# An antibody Fv against molybdopterin converting factor subunit 1

The target was molybdopterin converting factor subunit 1 from Rhodobacterales.

Target sequence: MQVYYFSWVREKVGTGQEEIQTNSNTVKDLIDELSSKGENYTLAFSNLEHIKVAVDQVFVSDFNHPIKNAKEIAFFPPVTGG

Starting Fv, numbered sequentially along each of VH and VL: VH: DVQLQESGPSLVKPSQTLSLTCSVTGDSESIDYASWIRKFPGNRLEYMGYVTYSGSTNYNPSLKSRISITRDTSKNQYYLDLNSVTTEDTATYYCANDDFDYWGQGTLVTVSA VL: DIVLTQSPATLSVTPGNSVSLSCRASQSIIFSLHWYQQKSHESPRLLIKFIQFRNSGIPSRFSGSGSGTDFTLSINSVETEDFGMYFCQQEMGELYTFGGGTKLEIK

The two are predicted to dock like this:
Amino acid sequence: MQVYYFSWVREKVGTGQEEIQTNSNTVKDLIDELSSKGENYTLAFSNLEHIKVAVDQVFVSDFNHPIKNAKEIAFFPPVTGG
Amino acid sequence: DVQLQESGPSLVKPSQTLSLTCSVTGDSESIDYASWIRKFPGNRLEYMGYVTYSGSTNYNPSLKSRISITRDTSKNQYYLDLNSVTTEDTATYYCANDDFDYWGQGTLVTVSA
Amino acid sequence: DIVLTQSPATLSVTPGNSVSLSCRASQSIIFSLHWYQQKSHESPRLLIKFIQFRNSGIPSRFSGSGSGTDFTLSINSVETEDFGMYFCQQEMGELYTFGGGTKLEIK
């Protein structure tokens, strides 16, 4: 599974993308797994109100969204829908 | 609200160093990092680089040999130094916050003998 | 470098009509594509981030769409205040790049 990080999420994590081998079943499980990788990840994911997610280029609002068959996941800052 | 303002000389001679300051003012919202962007005559925009709160930098590779971006967190100021300028560095220079929601007004710098 | 090619270079429109501005990337940028407006003597203004999300305070007549390499900014019922330059920008790589811009002018 390819994971992408954009904007300040990328800067806090320290990379814009990485390959992750994971048994996580949902977006939330993956976030918990990533948050445990180190201090920079913990900081990046410390407030989930500041994190938005897309699974296979489709925005998801529910962090219980399944990811078992996902090819790519992206994390990025909140967006304001005007 | 955050406000950014560029300051520095409007005229620089070739081979000198262009030095600009970005001053950040406003409410208690601090920016995590500041970016420098320039617009050439003819409306082409070029991203120059940024500096983070911790002092980490990322520079446009085409500028990397002559650019330095620094900050003074006690003054809420960010600085751009561009060495060995030529007339091709004539542009309007902008600073912007990390989300690009706030931009300075821009300052025109002309490089001329 | 990821090259962004905007078309057309200039678009003439009568106020009240709708227009679409194109941005094409030289390689996939997933959805890390943003749109800016710049009027004469003003700083760039962030309109749309991540293809389709309007920035705070941006009128609903502005919308974005696209995926992969082909992206569109749409302006429904153009108003006189909308004339100016429009730029797309990508953040997929470590180097952010801008498109060459589209000038929107009155017909």
């Amino acid at each position: 599974m390819q994971v992408y990080y954009f904007s300040w999420v990328r800067e806090k994590v320290g990379t814009g993308q990485e390959e992750i081998q994971t048994n996580s079943n949902t977006v939330k499980d993956l976030i918990d797994e990533l948050s445990s990788k180190g201090e920079n990840y913990t900081l990046a994911f410390s407030n989930l109100e500041h994190i938005k997610v897309a699974v296979d280029q489709v925005f998801v609002s529910d962090f219980n969204h399944p990811i078992k068959n996902a090819k790519e996941i992206a994390f990025f800052p909140p967006v304001t829908g005007g | 609200d955050v406000q950014l303002q560029e300051s520095g000389p409007s005229l620089v001679k070739p081979s000198q160093t262009l030095s600009l300051t970005c001053s950040v003012t406003g409410d208690s919202e601090s920016i995590d990092y500041a970016s420098w962007i320039r617009k050439f005559p003819g409306n082409r925009l070029e991203y120059m680089g940024y500096v983070t709160y911790s002092g980490s930098t990322n520079y446009n590779p085409s500028l990397k040999s002559r650019i330095s971006i620094t900050r003074d967190t006690s003054k809420n100021q960010y600085y751009l130094d561009l060495n060995s300028v030529t007339t091709e560095d004539t542009a309007t220079y902008y600073c912007a916050n990390d989300d690009f929601d706030y931009w300075g007004q821009g300052t025109l710098v002309t490089v001329s003998a | 470098d990821i090259v962004l090619t905007q078309s057309p270079a200039t678009l003439s429109v009568t106020p009240g009509n709708s227009v679409s501005l194109s941005c094409r990337a030289s390689q996939s940028i997933i959805f890390s594509l943003h749109w800016y407006q710049q009027k004469s003597h003003e700083s760039p203004r962030l309109l749309i981030k991540f293809i389709q999300f309007r920035n705070s305070g941006i009128p609903s007549r502005f919308s974005g769409s696209g995926s992969g390499t082909d992206f569109t900014l749409s302006i429904n019922s153009v108003e006189t205040e909308d004339f100016g330059m429009y730029f797309c920008q990508q953040e997929m790589g470590e180097l952010y790049t801008f498109g060459g811009g589209t000038k929107l002018e009155i017909k």

All structures and binding effects described here were predicted; none were measured.

## The loops around target F6, W8 and R10

The first candidate combined VL S32I and VL S56Q. S32, in CDR-L1, lay against target F6, while S56, in CDR-L2, grazed target T80. The variant was predicted to bind more loosely than the starting design, which remained the reference. It could not be placed reliably on the target. Isoleucine may have crowded F6, but the two substitutions were not tested apart.

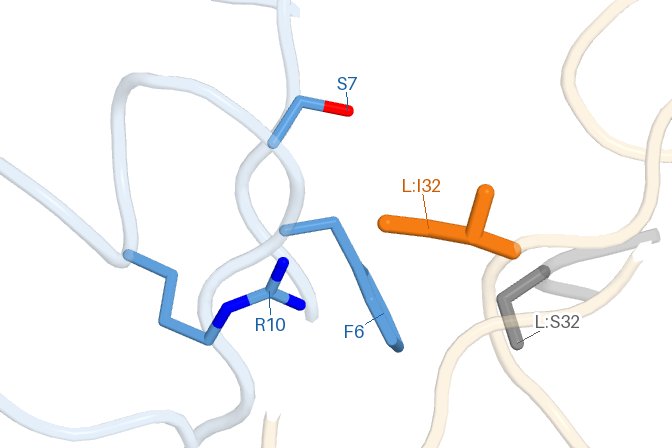
VL S32I laid onto the earlier design's pose near target F6, S7 and R10, with the old side chain gray, the new one orange and target residues blue. Only one of the repeated predictions is pictured each time, with dashes for its possible hydrogen bonds; the text counts only contacts that most of the models share.

VH D99Q replaced a CDR-H3 aspartate that only brushed target W8. Predicted affinity held, and the reference was kept. Glutamine made glancing contact with target W8 and P78, and VL N55 came against target V79. The negative charge apparently mattered little in this setting.

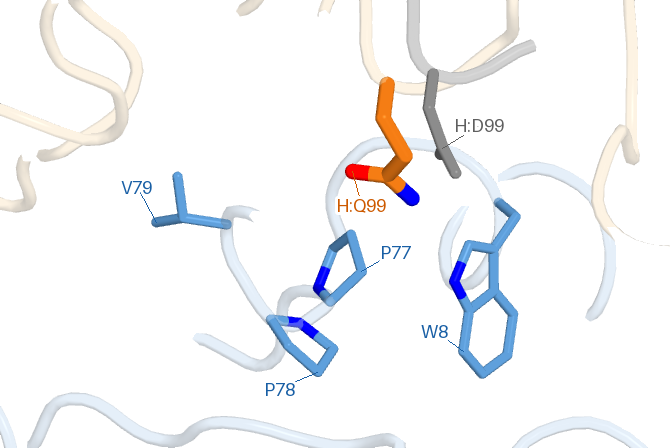
VH D99Q with target W8, P77, P78 and V79.

VL Y96W changed a CDR-L3 tyrosine that both leaned on target R10 and hydrogen-bonded to it. Computed binding was steady, and tyrosine was retained. Tryptophan kept the packing without the hydrogen bond, suggesting that a broad ring beside the arginine could serve in place of the polar contact.

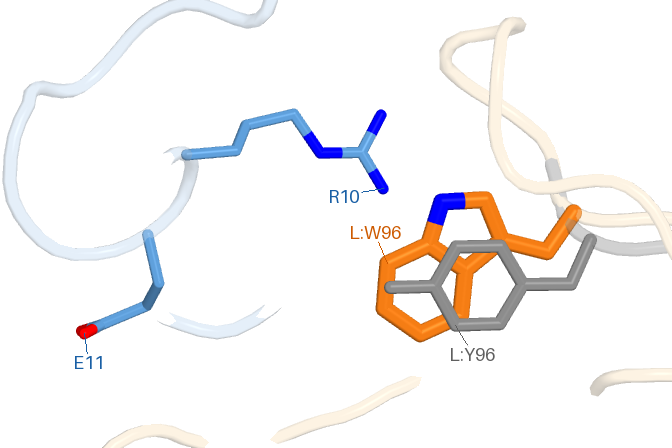
VL Y96W beside target R10 and E11.

VL F31S removed a CDR-L1 ring that covered target A54, F59 and A74. The candidate was essentially unchanged in predicted binding and was not carried forward. Serine touched only target F59, while the backbone of VL G68 gained a hydrogen bond to target Q57. Either that bond offset the lost packing or the ring had contributed less than its size implied.

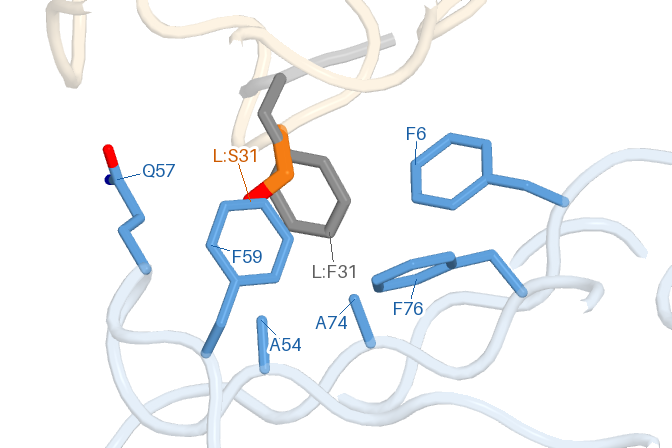
VL F31S among target F6, A54, Q57, F59, A74 and F76.

## CDR-L2 and the surrounding loops

The next candidate paired VH Y50N with VL F53D. Y50, in CDR-H2, hydrogen-bonded to target E11, and F53, in CDR-L2, rested on target F59 and V79. The modelled outcome was a decline in binding, so the reference stood. No dependable pose emerged. A carboxylate against nonpolar side chains is costly to strip of water, which made F53D a plausible cause, although Y50N may have shared in it.

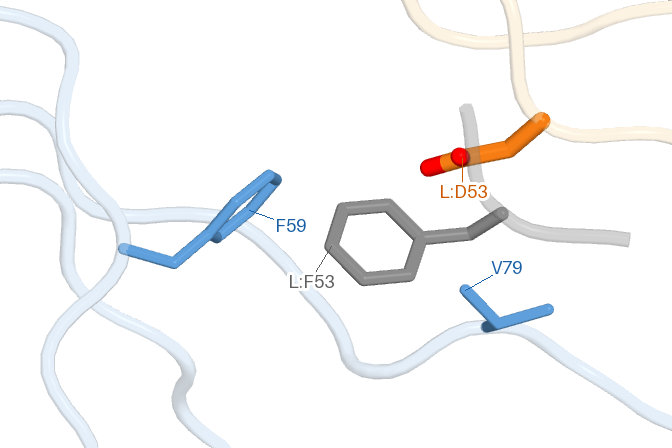
VL F53D facing target F59 and V79.

VL S32T and VL Y96L altered the serine against target F6 and the tyrosine bonded to target R10. Predicted to be a looser binder than the reference, this variant was set aside. Its position on the target was uncertain. Threonine, like isoleucine, branches close to the backbone and may have fitted poorly, while leucine lacked the ring that tyrosine and tryptophan both offered R10. Either could have been responsible.

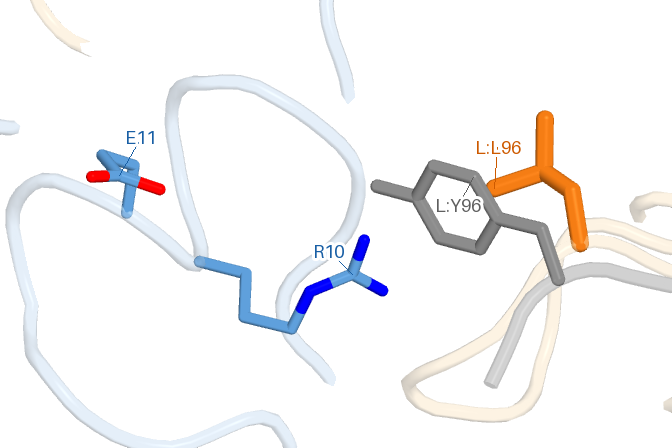
VL Y96L near target R10 and E11.

VL F50W and VL N55D both fell in CDR-L2. F50 sat among target F6, F76, P77 and V79, whereas N55 had no lasting contact. With these substitutions, predicted affinity increased, and the candidate became the reference. Tryptophan kept F6, F76 and P77, exchanged V79 for F59, and hydrogen-bonded to the backbone of P77. D55 now lay against V79. Elsewhere, VH D99 gained a hydrogen bond to target T80, and VL I30 and F31 reached target F6. An indole seemed well suited here, since it offers both a wide nonpolar face and an NH for a backbone carbonyl, but its share could not be separated from that of D55.

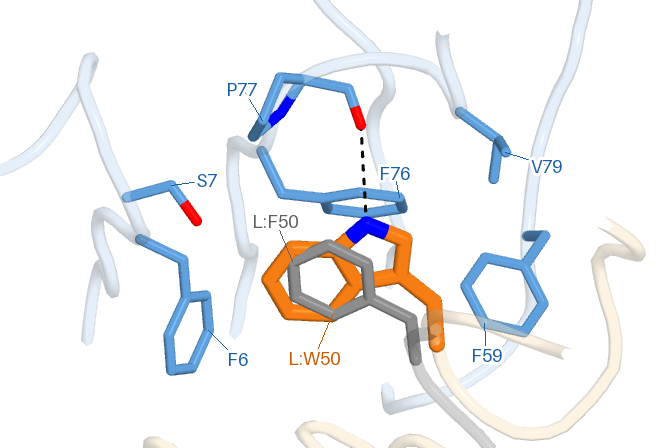
VL F50W among target F6, S7, F59, F76, P77 and V79.

VH D99R was then combined with VL F53Q. D99 by now rested on target T80 and hydrogen-bonded to it, and F53 still covered target F59 and V79. Computed binding was lower, and neither substitution was kept. Arginine preserved the hydrogen bond but not the packing, glutamine still touched F59 and V79, and VL I30 lost target F6. A polar amide was probably a poorer cover for this greasy patch, though the charge reversal at VH 99 could also have hurt.

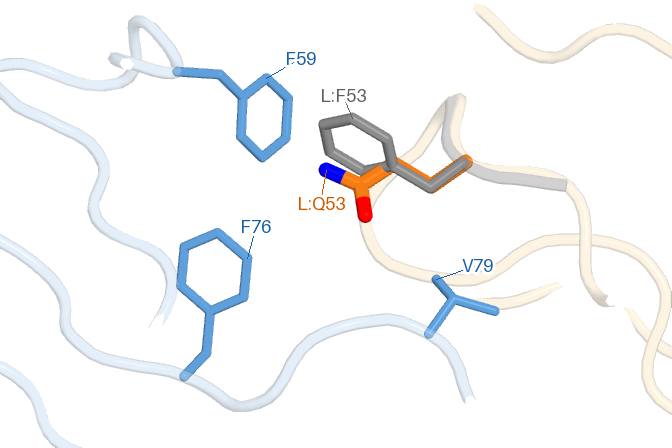
VL F53Q with target F59, F76 and V79.

## CDR-L1 and the target's strands

VL F31Y and VL S32Y placed tyrosines side by side. F31 had spanned target F6, A54, F59, A74 and F76, and S32 had adjoined F6. Relative to the reference, the candidate was severely impaired in predicted binding and was dropped. The complex had no well-defined arrangement. A ring in place of serine may have overfilled the space beside F6, and the added hydroxyl at 31 may have suited its nonpolar surroundings poorly.

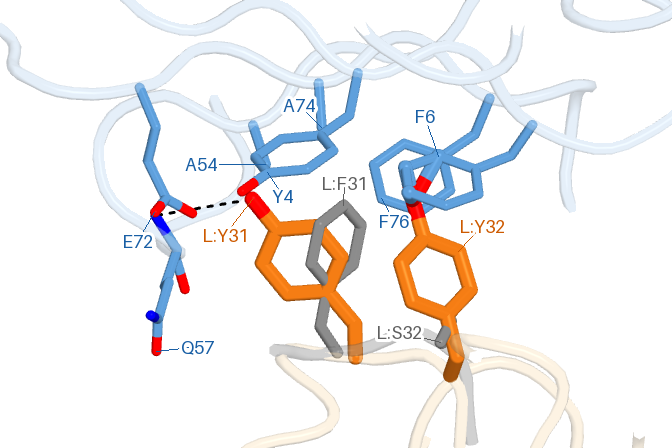
VL F31Y and S32Y near target Y4, F6, A54, Q57, A74 and F76.

VL I30V shortened a residue that contacted target Y4, F6 and Q57, and the accompanying VL K49I replaced a framework lysine that skimmed target V79. The result was a steep decline in predicted binding, leaving the reference in place. With no trustworthy pose, the contacts could not explain so large an effect. Shorter reach at 30 and a disturbed framework beside W50 were both possible.

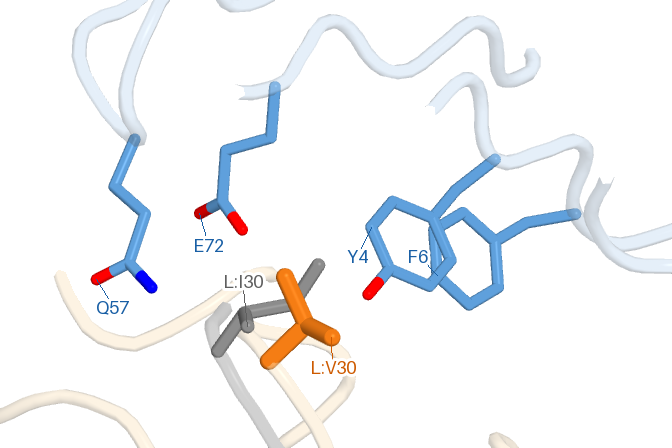
VL I30V with target Y4, F6, Q57 and E72.

## The target's helix and neighboring surfaces

VH D32H and VH Y50L addressed the helix. D32, in CDR-H1, lay against target W8, while Y50 touched target E11 and hydrogen-bonded to it. The variant was predicted to bind more tightly and became the new reference. Histidine kept the contact with W8, leucine rested on E11 without a hydrogen bond, and the backbone of VL G93 gained one to target R10. The tyrosine's bond was evidently dispensable. Histidine may have matched the indole of W8 better and removed a negative charge near E11, but neither substitution was isolated.

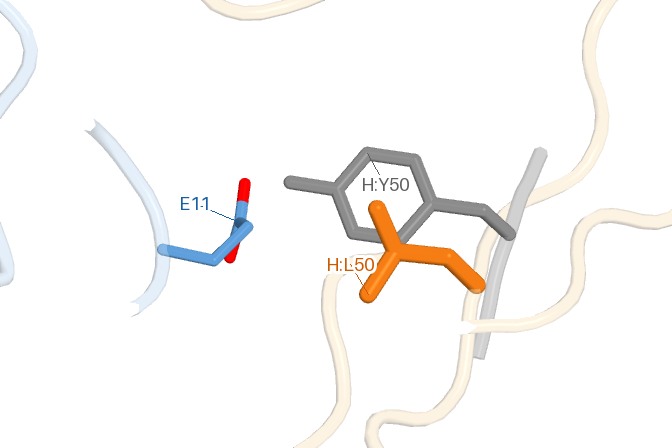
VH Y50L beside target E11.

VH H32Y enlarged the ring that now lay against target W8. Predicted affinity stayed about level, so histidine remained. Tyrosine touched W8 and extended to target E11 and K12. Those flexible, charged side chains apparently offered little reward for extra contact.

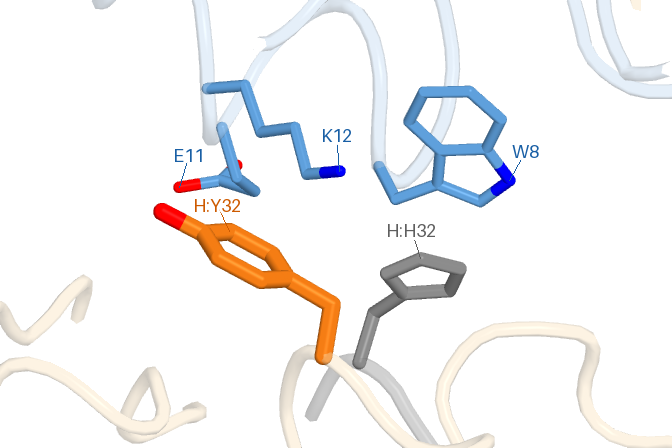
VH H32Y with target W8, E11 and K12.

VL F31Y and VL F53Y each added a hydroxyl to a phenylalanine. F31 contacted target F6, A54, Q57, F59, A74 and F76, and F53 contacted target F59 and V79. Modelled binding was far lower, and the reference was kept. Y53 held its partners, but Y31 lost F6 and F59. Although the backbone of VL E91 gained a hydrogen bond to target R10, the bonds from VL E91 to the target S7 side chain and from VH D99 to target T80 disappeared, as did the contact of VL I30 with F6. Since a small polar serine had been tolerated at 31, a hydroxyl at the tip of a rigid ring may have been the difficulty, though F53Y could not be excluded.

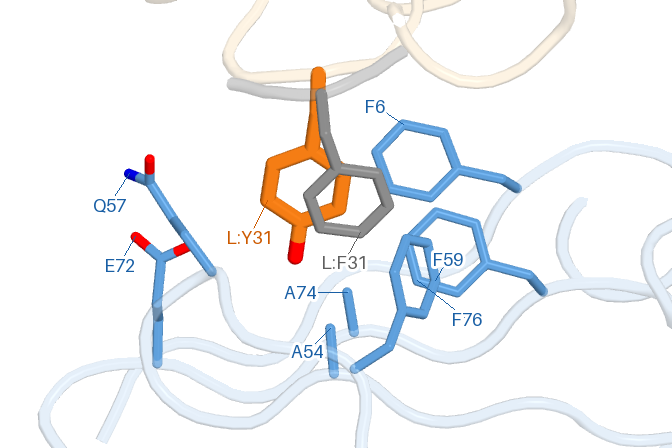
VL F31Y among target F6, A54, Q57, F59, A74 and F76.

VH Y33H came with VH D101E. Y33, in CDR-H1, lay across target W8 and E11, and D101, in CDR-H3, lightly touched target T80, G81 and G82. The candidate was weaker than the reference in predicted binding and was not adopted. Histidine kept only W8. Glutamate hydrogen-bonded to T80 and the G81 backbone, and VL S56 also bonded to that backbone. However, VL F53 lost target V79, and VL E91 lost its bond to the target S7 side chain. New bonds to a probably mobile tail seemed not to repay these losses.

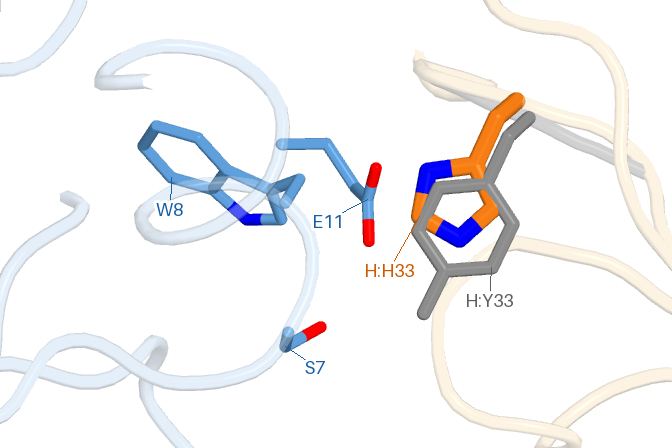
VH Y33H with target S7, W8 and E11.

VH H32Y returned alongside VL E91D. H32 touched target W8, while E91, in CDR-L3, lay against target F6 and hydrogen-bonded to both the side chain and backbone of target S7. The computed outcome was a large decline in binding, and the reference stood. Y32 again reached target W8, E11 and K12, but D91 made only a backbone hydrogen bond to target R10. VH D99 switched from target T80 to S7, and the VL M92 backbone bonded to R10, while VL I30 lost F6 and VL Y96 lost its packing against R10. Because H32Y alone had been neutral, E91D was the likely cause: aspartate was probably too short to reach S7.

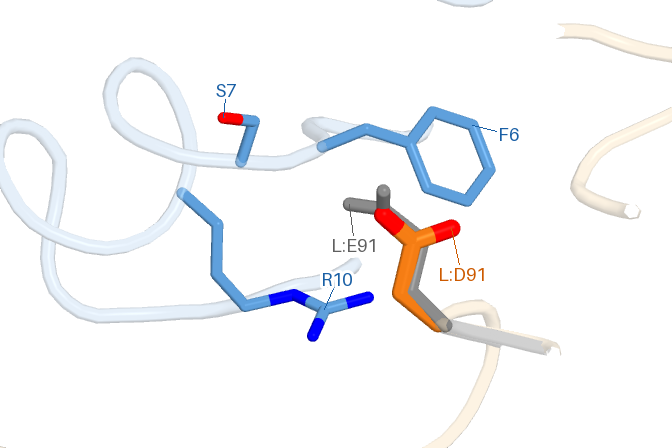
VL E91D with target F6, S7 and R10.

## VL 31 and the target's nonpolar face

VL F31E and VL S56D introduced acids in place of the ring over target F6, A54, Q57, F59, A74 and F76 and the serine against target G81. The variant was predicted to bind much more loosely than the reference and was discarded. No convincing pose was obtained. Burying a charge at 31 would be expected to cost far more than accommodating a neutral serine, although S56D may have added to the loss.

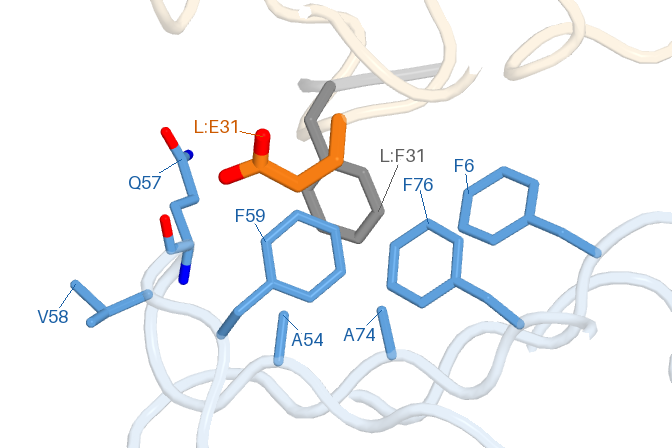
VL F31E among target F6, A54, Q57, F59, A74 and F76.

VL F31I, on its own, replaced the same ring over target F6, A54, Q57, F59, A74 and F76. Predicted affinity rose, and the candidate became the reference. Isoleucine gave up A54 and A74 but kept the rest. VL K49 settled against target V79, and VL W50 regained its hydrogen bond to the target P77 backbone. A compact hydrophobe probably preserved packing that serine could not supply while letting CDR-L2 seat more closely.

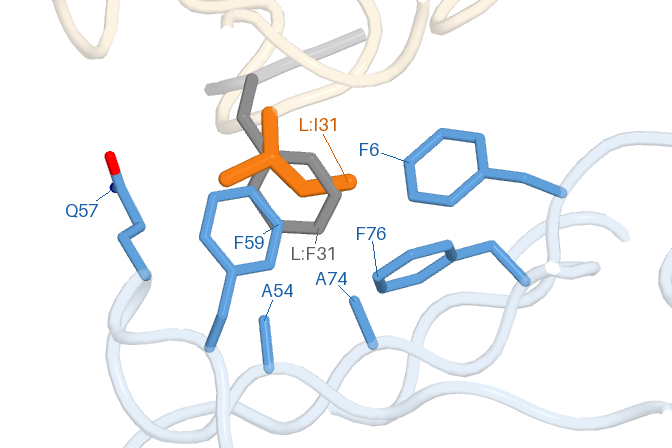
VL F31I among target F6, A54, Q57, F59, A74 and F76.

## What the target asked of a binder

The best design overall carried VH D32H and Y50L with VL F31I, F50W and N55D. It was predicted to bind far better than the starting Fv, and its modelled interface was well defined.

Final sequence: VH: DVQLQESGPSLVKPSQTLSLTCSVTGDSESIHYASWIRKFPGNRLEYMGLVTYSGSTNYNPSLKSRISITRDTSKNQYYLDLNSVTTEDTATYYCANDDFDYWGQGTLVTVSA VL: DIVLTQSPATLSVTPGNSVSLSCRASQSIIISLHWYQQKSHESPRLLIKWIQFRDSGIPSRFSGSGSGTDFTLSINSVETEDFGMYFCQQEMGELYTFGGGTKLEIK

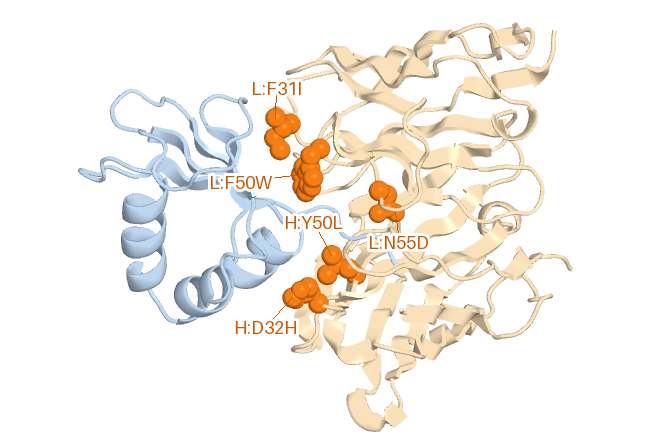
The final complex, with the target pale blue, the binder pale orange and side chains that differ from the start shown as orange spheres.

The predictions favored nonpolar cover for the face formed by target Y4, F6, F59, F76, P77 and V79. VL I30, I31, W50, F53 and M92 supplied it, with W50 also bonding to the P77 backbone and a small serine at VL 32 adjoining F6. Target S7 appeared to need the full reach of glutamate at VL 91, and target R10 was served by either tyrosine or tryptophan at VL 96. Along the helix, the favored arrangement put rings at VH 32 and 33 against target W8 and leucine at VH 50 against target E11. At the target's tail, VH D99 bonded to T80 and VH Y102 to the G82 backbone.

The predictions disfavored shortening VL E91 and, with less certainty because these substitutions came in pairs, enlarging VL S32, placing tyrosine or glutamate at VL 31, or making VL 53 more polar. Extra contacts with the tail or with target K12 brought no evident gain in predicted binding.